User: The target is DUF309 domain-containing protein.

Target sequence: MYHKAYIQFLIHFHSDYDYFECHEVLEEHWKIKPRGEREQHWVGLIQIAVALYHHRRSNWNGAERMMRSALFILQNEKQHIEALGLEYSKLLLLLEERLYIIQNHDSYTTLFLPFADLNLEHQCIQLCKTEGLPWKETSSTPSEDIIHKHSRRNREDVINERDIQLQKRKQR

Starting binder: EDEEEEEELEDLIFRFFFEGLERSADGVSDEEMDALFEAVDELLSSGDDDAVRRLARSPTARRLREILDAIQ

In silico complex, binder last:
């Protein structure tokens, strides 16, 4: 069975293309383990989402730096990626192709992760149906709020939420 | 208090990934950006609490905060 945070990442990545939220759910999961036990393949997946976020915003330098970093991490993570139900060799090929597109300043298009475990993709599809979310739809553009999500949050609200989460961790 | 410092540094790094790269060329050279990325990659891969504490109080962490403040 797959972690709920990973399922939520897959849903955001393939349904609403909310790459900022993709990072939020995986970062929370990545931090659960103590230092020294944290697994780097989560960082690699986060960095894919961050790269696409910047590509969609035409931040070519940011997108390139993030994709190079994601590839550097993931090139040594075959077994972890396969354990996540993804087709590793095709994933690396898709990311390398995206890096080339970014380097040429070509327009963003959606990128879908290559599923090796079709039961995993089916589970995501069923959860999307339950929540009224599309799956792998390419005919519509995400809202401006999603595309610019990091810049539209109230900074005071972000600071207060971070303080609340730190307090919760201290209390257990 | 060590837990609070650790989380702040990691939060700072991911904020850098989203906010600091949005205007990546403004006032930051490619060489400096490459150096910041290398330091950040080292931080994210580190399992050493001493290394994290050193980096949290380092010129790198201060530079990341400066970049993020300038975007405001």
């Amino acid at each position: 069975m797959y972690h709920k945070a990973y399922i939520q990442f897959l849903i955001h990545f393939h349904s609403d293309y909310d790459y900022f939220e993709c990072h939020e759910v995986l970062e929370e999961h990545w931090k659960i383990k103590p230092r020294g036990e944290r697994e780097q393949h989560w960082v690699g997946l986060i960095q894919i989402a961050v790269a696409l976020y910047h590509h969609r915003r035409s931040n070519w330098n940011g997108a390139e730096r993030m994709m190079r970093s994601a590839l550097f991490i993931l090139q040594n993570e075959k077994q972890h990626i396969e354990a996540l139900g993804l087709e590793y060799s095709k994933l690396l090929l898709l990311l390398e192709e995206r890096l080339y597109i970014i380097q040429n300043h070509d327009s963003y298009t959606t990128l879908f992760l290559p599923f090796a475990d079709l039961n995993l993709e089916h589970q995501c599809i069923q959860l999307c149906k339950t929540e009224g979310l599309p799956w792998k739809e390419t005919s519509s553009t995400p809202s401006e709020d999603i595309i610019h999500k990091h810049s539209r949050r109230n900074r005071e609200d972000v600071i207060n939420e971070r303080d609340i989460q730190l307090q919760k961790r201290k209390q257990r | 208090e060590d837990e609070e410092e650790e989380e702040e540094l990691e939060d700072l790094i991911f904020r850098f990934f989203f906010e600091g790269l949005e205007r990546s060329a403004d006032g930051v050279s490619d060489e400096e950006m490459d150096a910041l990325f290398e330091a950040v990659d080292e931080l994210l891969s580190s399992g050493d609490d001493d290394a994290v504490r050193r980096l949290a109080r380092s010129p790198t962490a201060r530079r990341l905060r400066e970049i993020l403040d300038a975007i405001q």

Every structure and binding outcome here comes from computation rather than experiment.

What would you expect from the binder mutations F14->Y and F37->I in the first trial?

Model: Expect much weaker binding. In helix 1, F14 lies against target H23, E27, W30 and I46, whereas tyrosine touches only F20 and H23. In helix 2, I37 keeps target R65 but loses M66. Binder D11 also loses its salt bridge to target K31. Either mutation could be responsible.

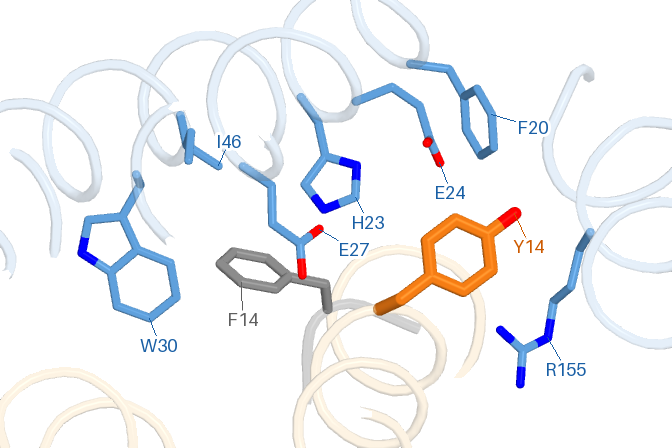
F14->Y near target H23, E27, W30 and I46, with the old side chain gray, the new one orange and target residues blue. Here and below, any dashes link polar atoms that lie close in one sampled model; the text follows the consensus of the predictions, so the two can differ.

User: Do D41->T and S45->L leave the target bound more firmly than the baseline does?

Model: Yes, more firmly, as predicted, and both are carried forward. In helix 2, T41 gives up the hydrogen bond from D41 to target S69. Where S45 only grazed target Q40, leucine nestles against Q40, V43 and I73 and adds a backbone hydrogen bond to Q40. Covering that largely nonpolar patch plausibly helps, though neither mutation is tried alone.

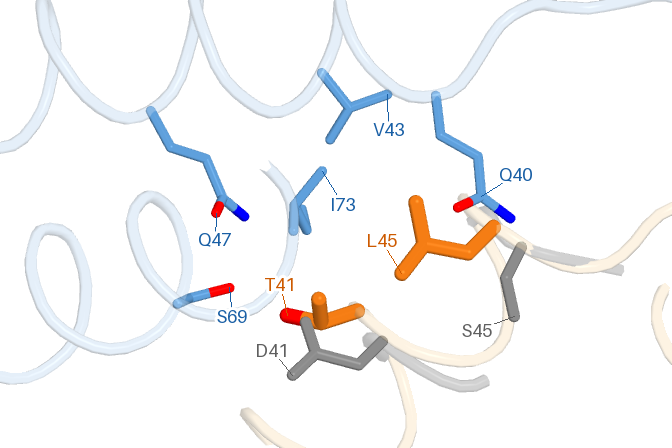
S45->L and D41->T beside target Q40, V43, S69 and I73.

User: Should F14->L be considered a downgrade from the new baseline?

Model: Yes, a large predicted downgrade. Leucine retains target H23 but loses E27, W30 and I46. Since tyrosine loses those too, the site seems to need phenylalanine's particular shape, beyond a greasy or aromatic side chain.

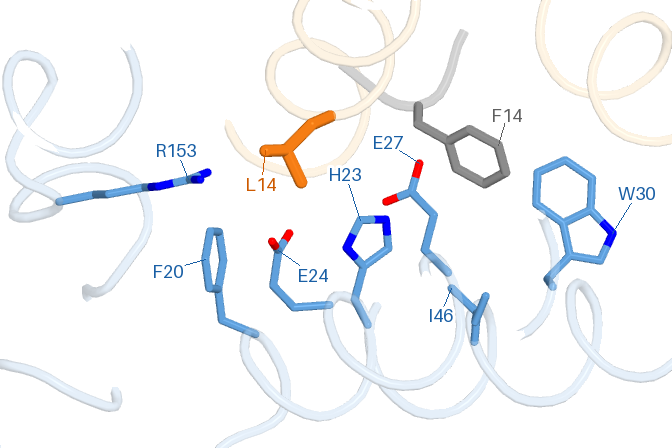
F14->L among target H23, E27, W30 and I46.

User: What would you expect from F17->Q with F18->L?

Model: Expect weaker binding. In helix 1, Q17 preserves the backbone hydrogen bond to target H54 and the contact with M66. L18 still meets target F20, H23, V50 and Y53, but not H150. This trial cannot separate the effects of the two mutations.

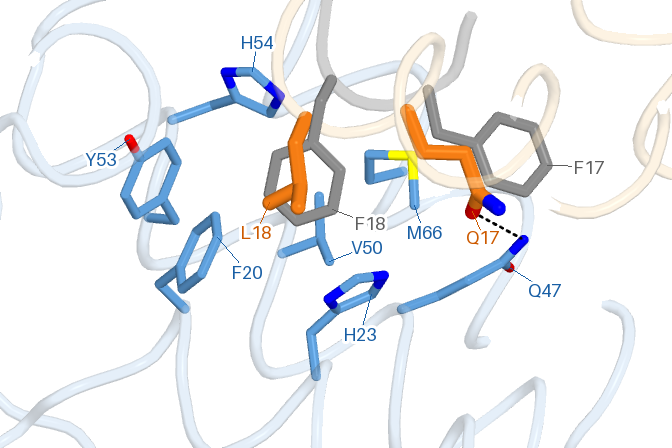
F18->L and F17->Q with target F20, H23, V50, Y53, H54 and M66.

User: Do F14->Y and F17->T tighten the hold on the target?

Model: No, the predicted hold is far looser, and the binder shifts position. Y14 leaves target H23, E27 and I46, lying against W30 and K31 and hydrogen bonding to R38. T17 loses the bond to target H54 and only brushes Q47 and M66. Together, these rings may keep helix 1 seated.

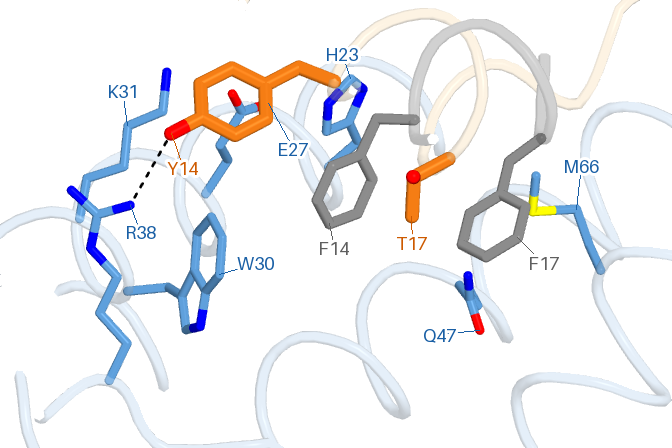
F14->Y and F17->T near target W30, K31, R38, Q47 and M66.

User: Is F17->Q alone a downgrade?

Model: Yes, a large one in the predictions. Glutamine keeps the ring's contacts with target H54 and M66, while binder E6 loses target R35. A polar amide may suit the methionine surface poorly, but the contacts don't explain why this fares worse than it does alongside F18->L.

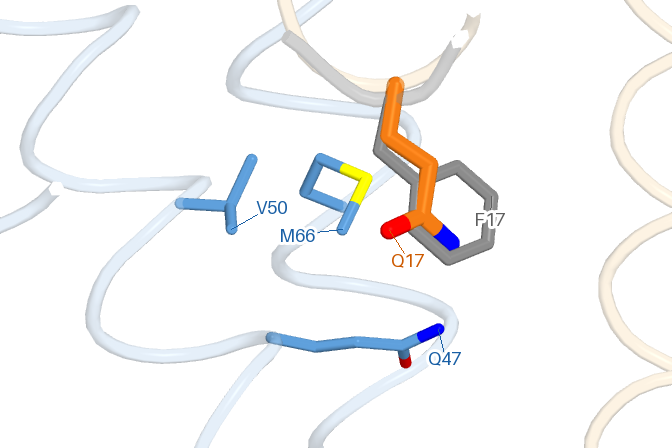
F17->Q beside target Q47, V50 and M66.

User: What would you expect from E22->D?

Model: Expect roughly unchanged binding, so the baseline stays. In the loop after helix 1, the shorter acid keeps the salt bridge to target R57 and drops the hydrogen bond to H150, which appears dispensable.

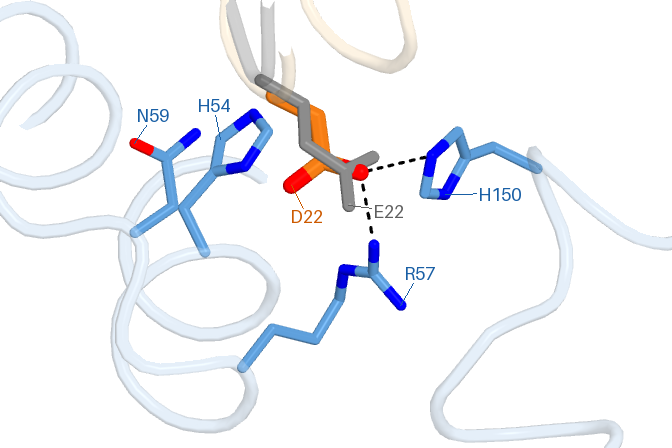
E22->D near target R57 and H150.

User: Does E7->D make binding firmer?

Model: No, it is predicted to be about as firm. This helix 1 glutamate only skims target K31, and aspartate skims K31 and R35. With the charge preserved and so little contact, length probably matters little.

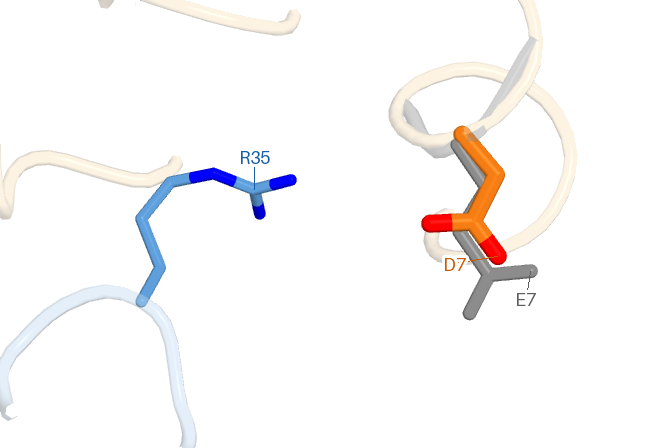
E7->D near target R35.

User: Would E22->P with D34->Q count as a downgrade?

Model: No, essentially a lateral move in predicted binding. P22 trades its polar links to target R57 and H150 for contact with H54 and N59, while binder L21 loses target N59 and M66. In helix 2, Q34 turns a salt bridge with target R65 into a hydrogen bond. Neither charge looks essential, although gains and losses could be cancelling.

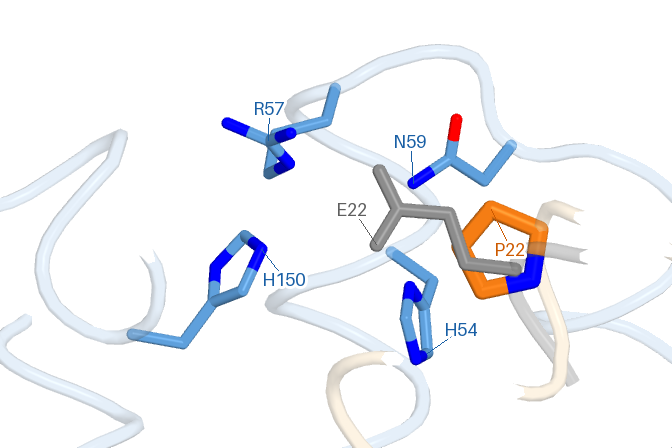
E22->P among target H54, R57, N59 and H150.

User: What would you expect from M33->W?

Model: Expect far weaker binding. In helix 2, methionine rests along target R65, which tryptophan hardly reaches. A flexible chain can follow arginine's hydrocarbon stem, and the bulky, rigid indole presumably cannot fit the same way.

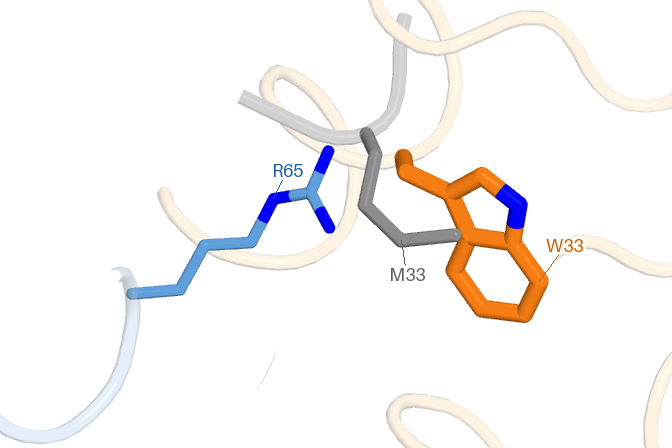
M33->W beside target R65.

User: Does F18->L alone bind more firmly than the baseline?

Model: No, the modelled binding is about equal. Leucine loses target H150 but still covers F20, H23, V50 and Y53, so a medium-sized nonpolar side chain seems sufficient. That points to F17->Q as the source of the loss when the two are paired.

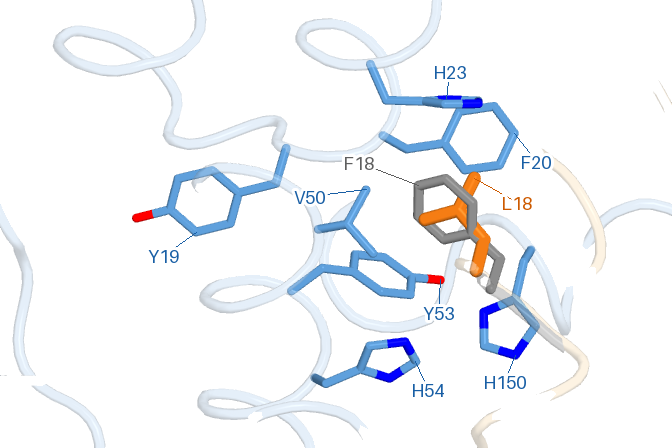
F18->L with target F20, H23, V50, Y53 and H150.

User: Should E10->Q with L45->N be considered a downgrade?

Model: Yes, a steep predicted downgrade. In helix 1, E10 forms salt bridges with target R35 and R38, whereas neutral glutamine offers a hydrogen bond to R38 and keeps W30 but not K31. N45 retains target I73 and the backbone bond to Q40, but no longer lies against Q40 and V43. Lost charge and lost nonpolar coverage could both contribute.

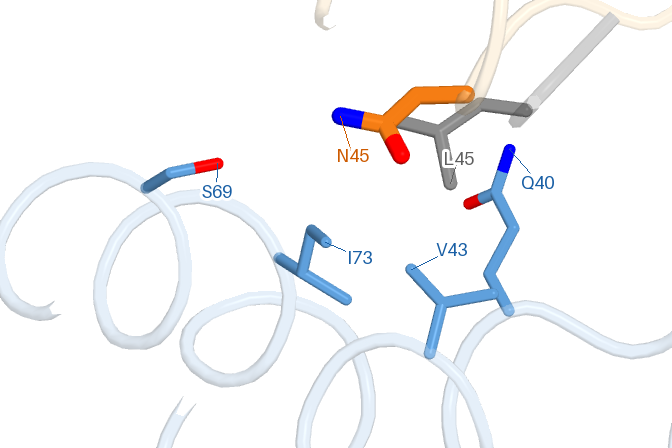
L45->N near target Q40, V43 and I73.

User: What would you expect from E6->L?

Model: Expect stronger binding, and this mutation joins the baseline. Early in helix 1, leucine gives up the salt bridge to target R35 but still leans against that arginine. Binder E3 takes over the charge pairing, and binder G47 gains a backbone hydrogen bond with target G36. The binder may be settling more snugly against this target loop.

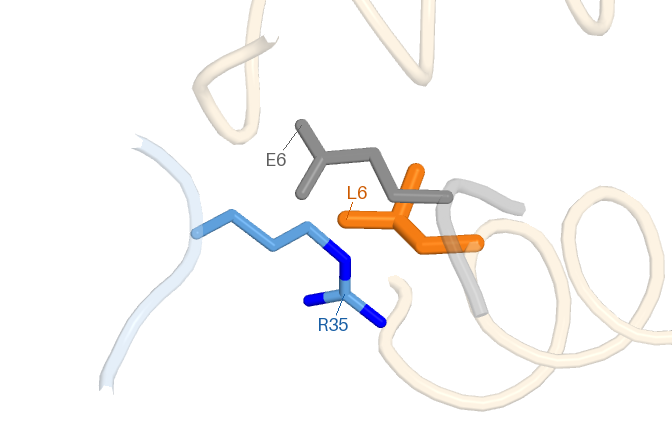
E6->L beside target R35.

User: Does E10->Y hold the target more firmly than that baseline?

Model: No, less firmly, according to the prediction. Tyrosine touches target W30, K31 and R35 but forfeits the salt bridges to K31, R35 and R38. The bond from binder G47 to target G36 also disappears. As the glutamine trial hints, this positive cluster probably prefers an acid.

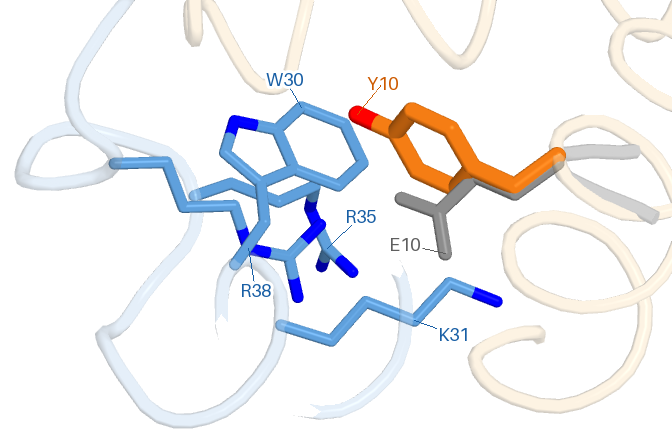
E10->Y among target W30, K31, R35 and R38.

User: Is D11->S with F17->Q a downgrade?

Model: Yes, a predicted downgrade. In helix 1, S11 makes no lasting contact, removing both the salt bridge to target K31 and the like-charge approach to E27. Q17 keeps target H54 and M66 and adds a hydrogen bond to Q47. F17->Q is unfavorable alone on the earlier baseline, so the serine's share is unclear.

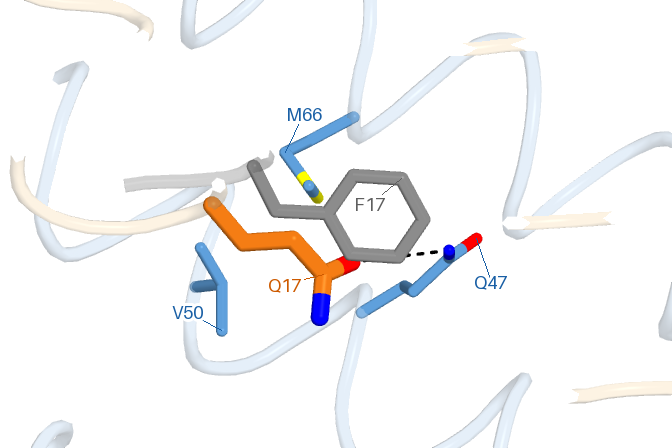
F17->Q next to target Q47, V50 and M66.

User: Which design is best overall?

Model: The one carrying E6->L, D41->T and S45->L. It is predicted to bind far better than the starting binder, and its interface is modelled with confidence.

Final binder: EDEEELEELEDLIFRFFFEGLERSADGVSDEEMDALFEAVTELLLSGDDDAVRRLARSPTARRLREILDAIQ

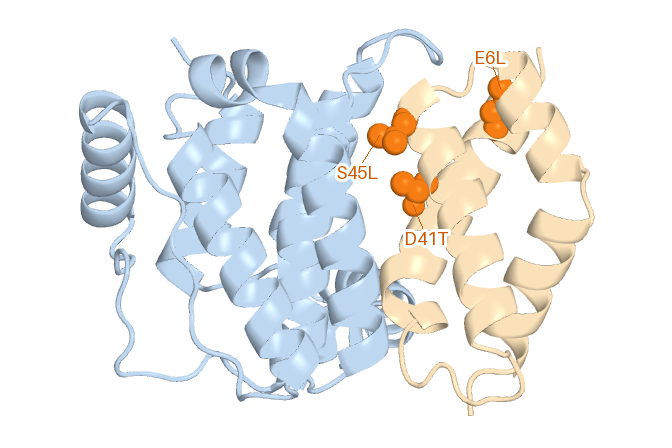
The whole final complex, with the target pale blue, the binder pale orange and side chains that differ from the start as orange spheres.

User: What does this target want from a binder?

Model: The predictions favor a nonpolar core on helix 1: binder F14 against target H23, E27, W30 and I46, binder F17 against target M66, and phenylalanine or leucine at 18 against target F20, V50 and Y53. On helix 2, they favor a flexible M33 along target R65 and, together with T41, L45 over target V43 and I73.

The target's positive K31, R35 and R38 favor an acid at binder position 10, yet leucine does better at 6, with binder E3 pairing with R35 instead. Positions 7, 22 and 34 tolerate the changes tried.

The predictions argue against replacing F14 with leucine or tyrosine, making 17 polar, putting tryptophan at 33 or removing the charge at 10.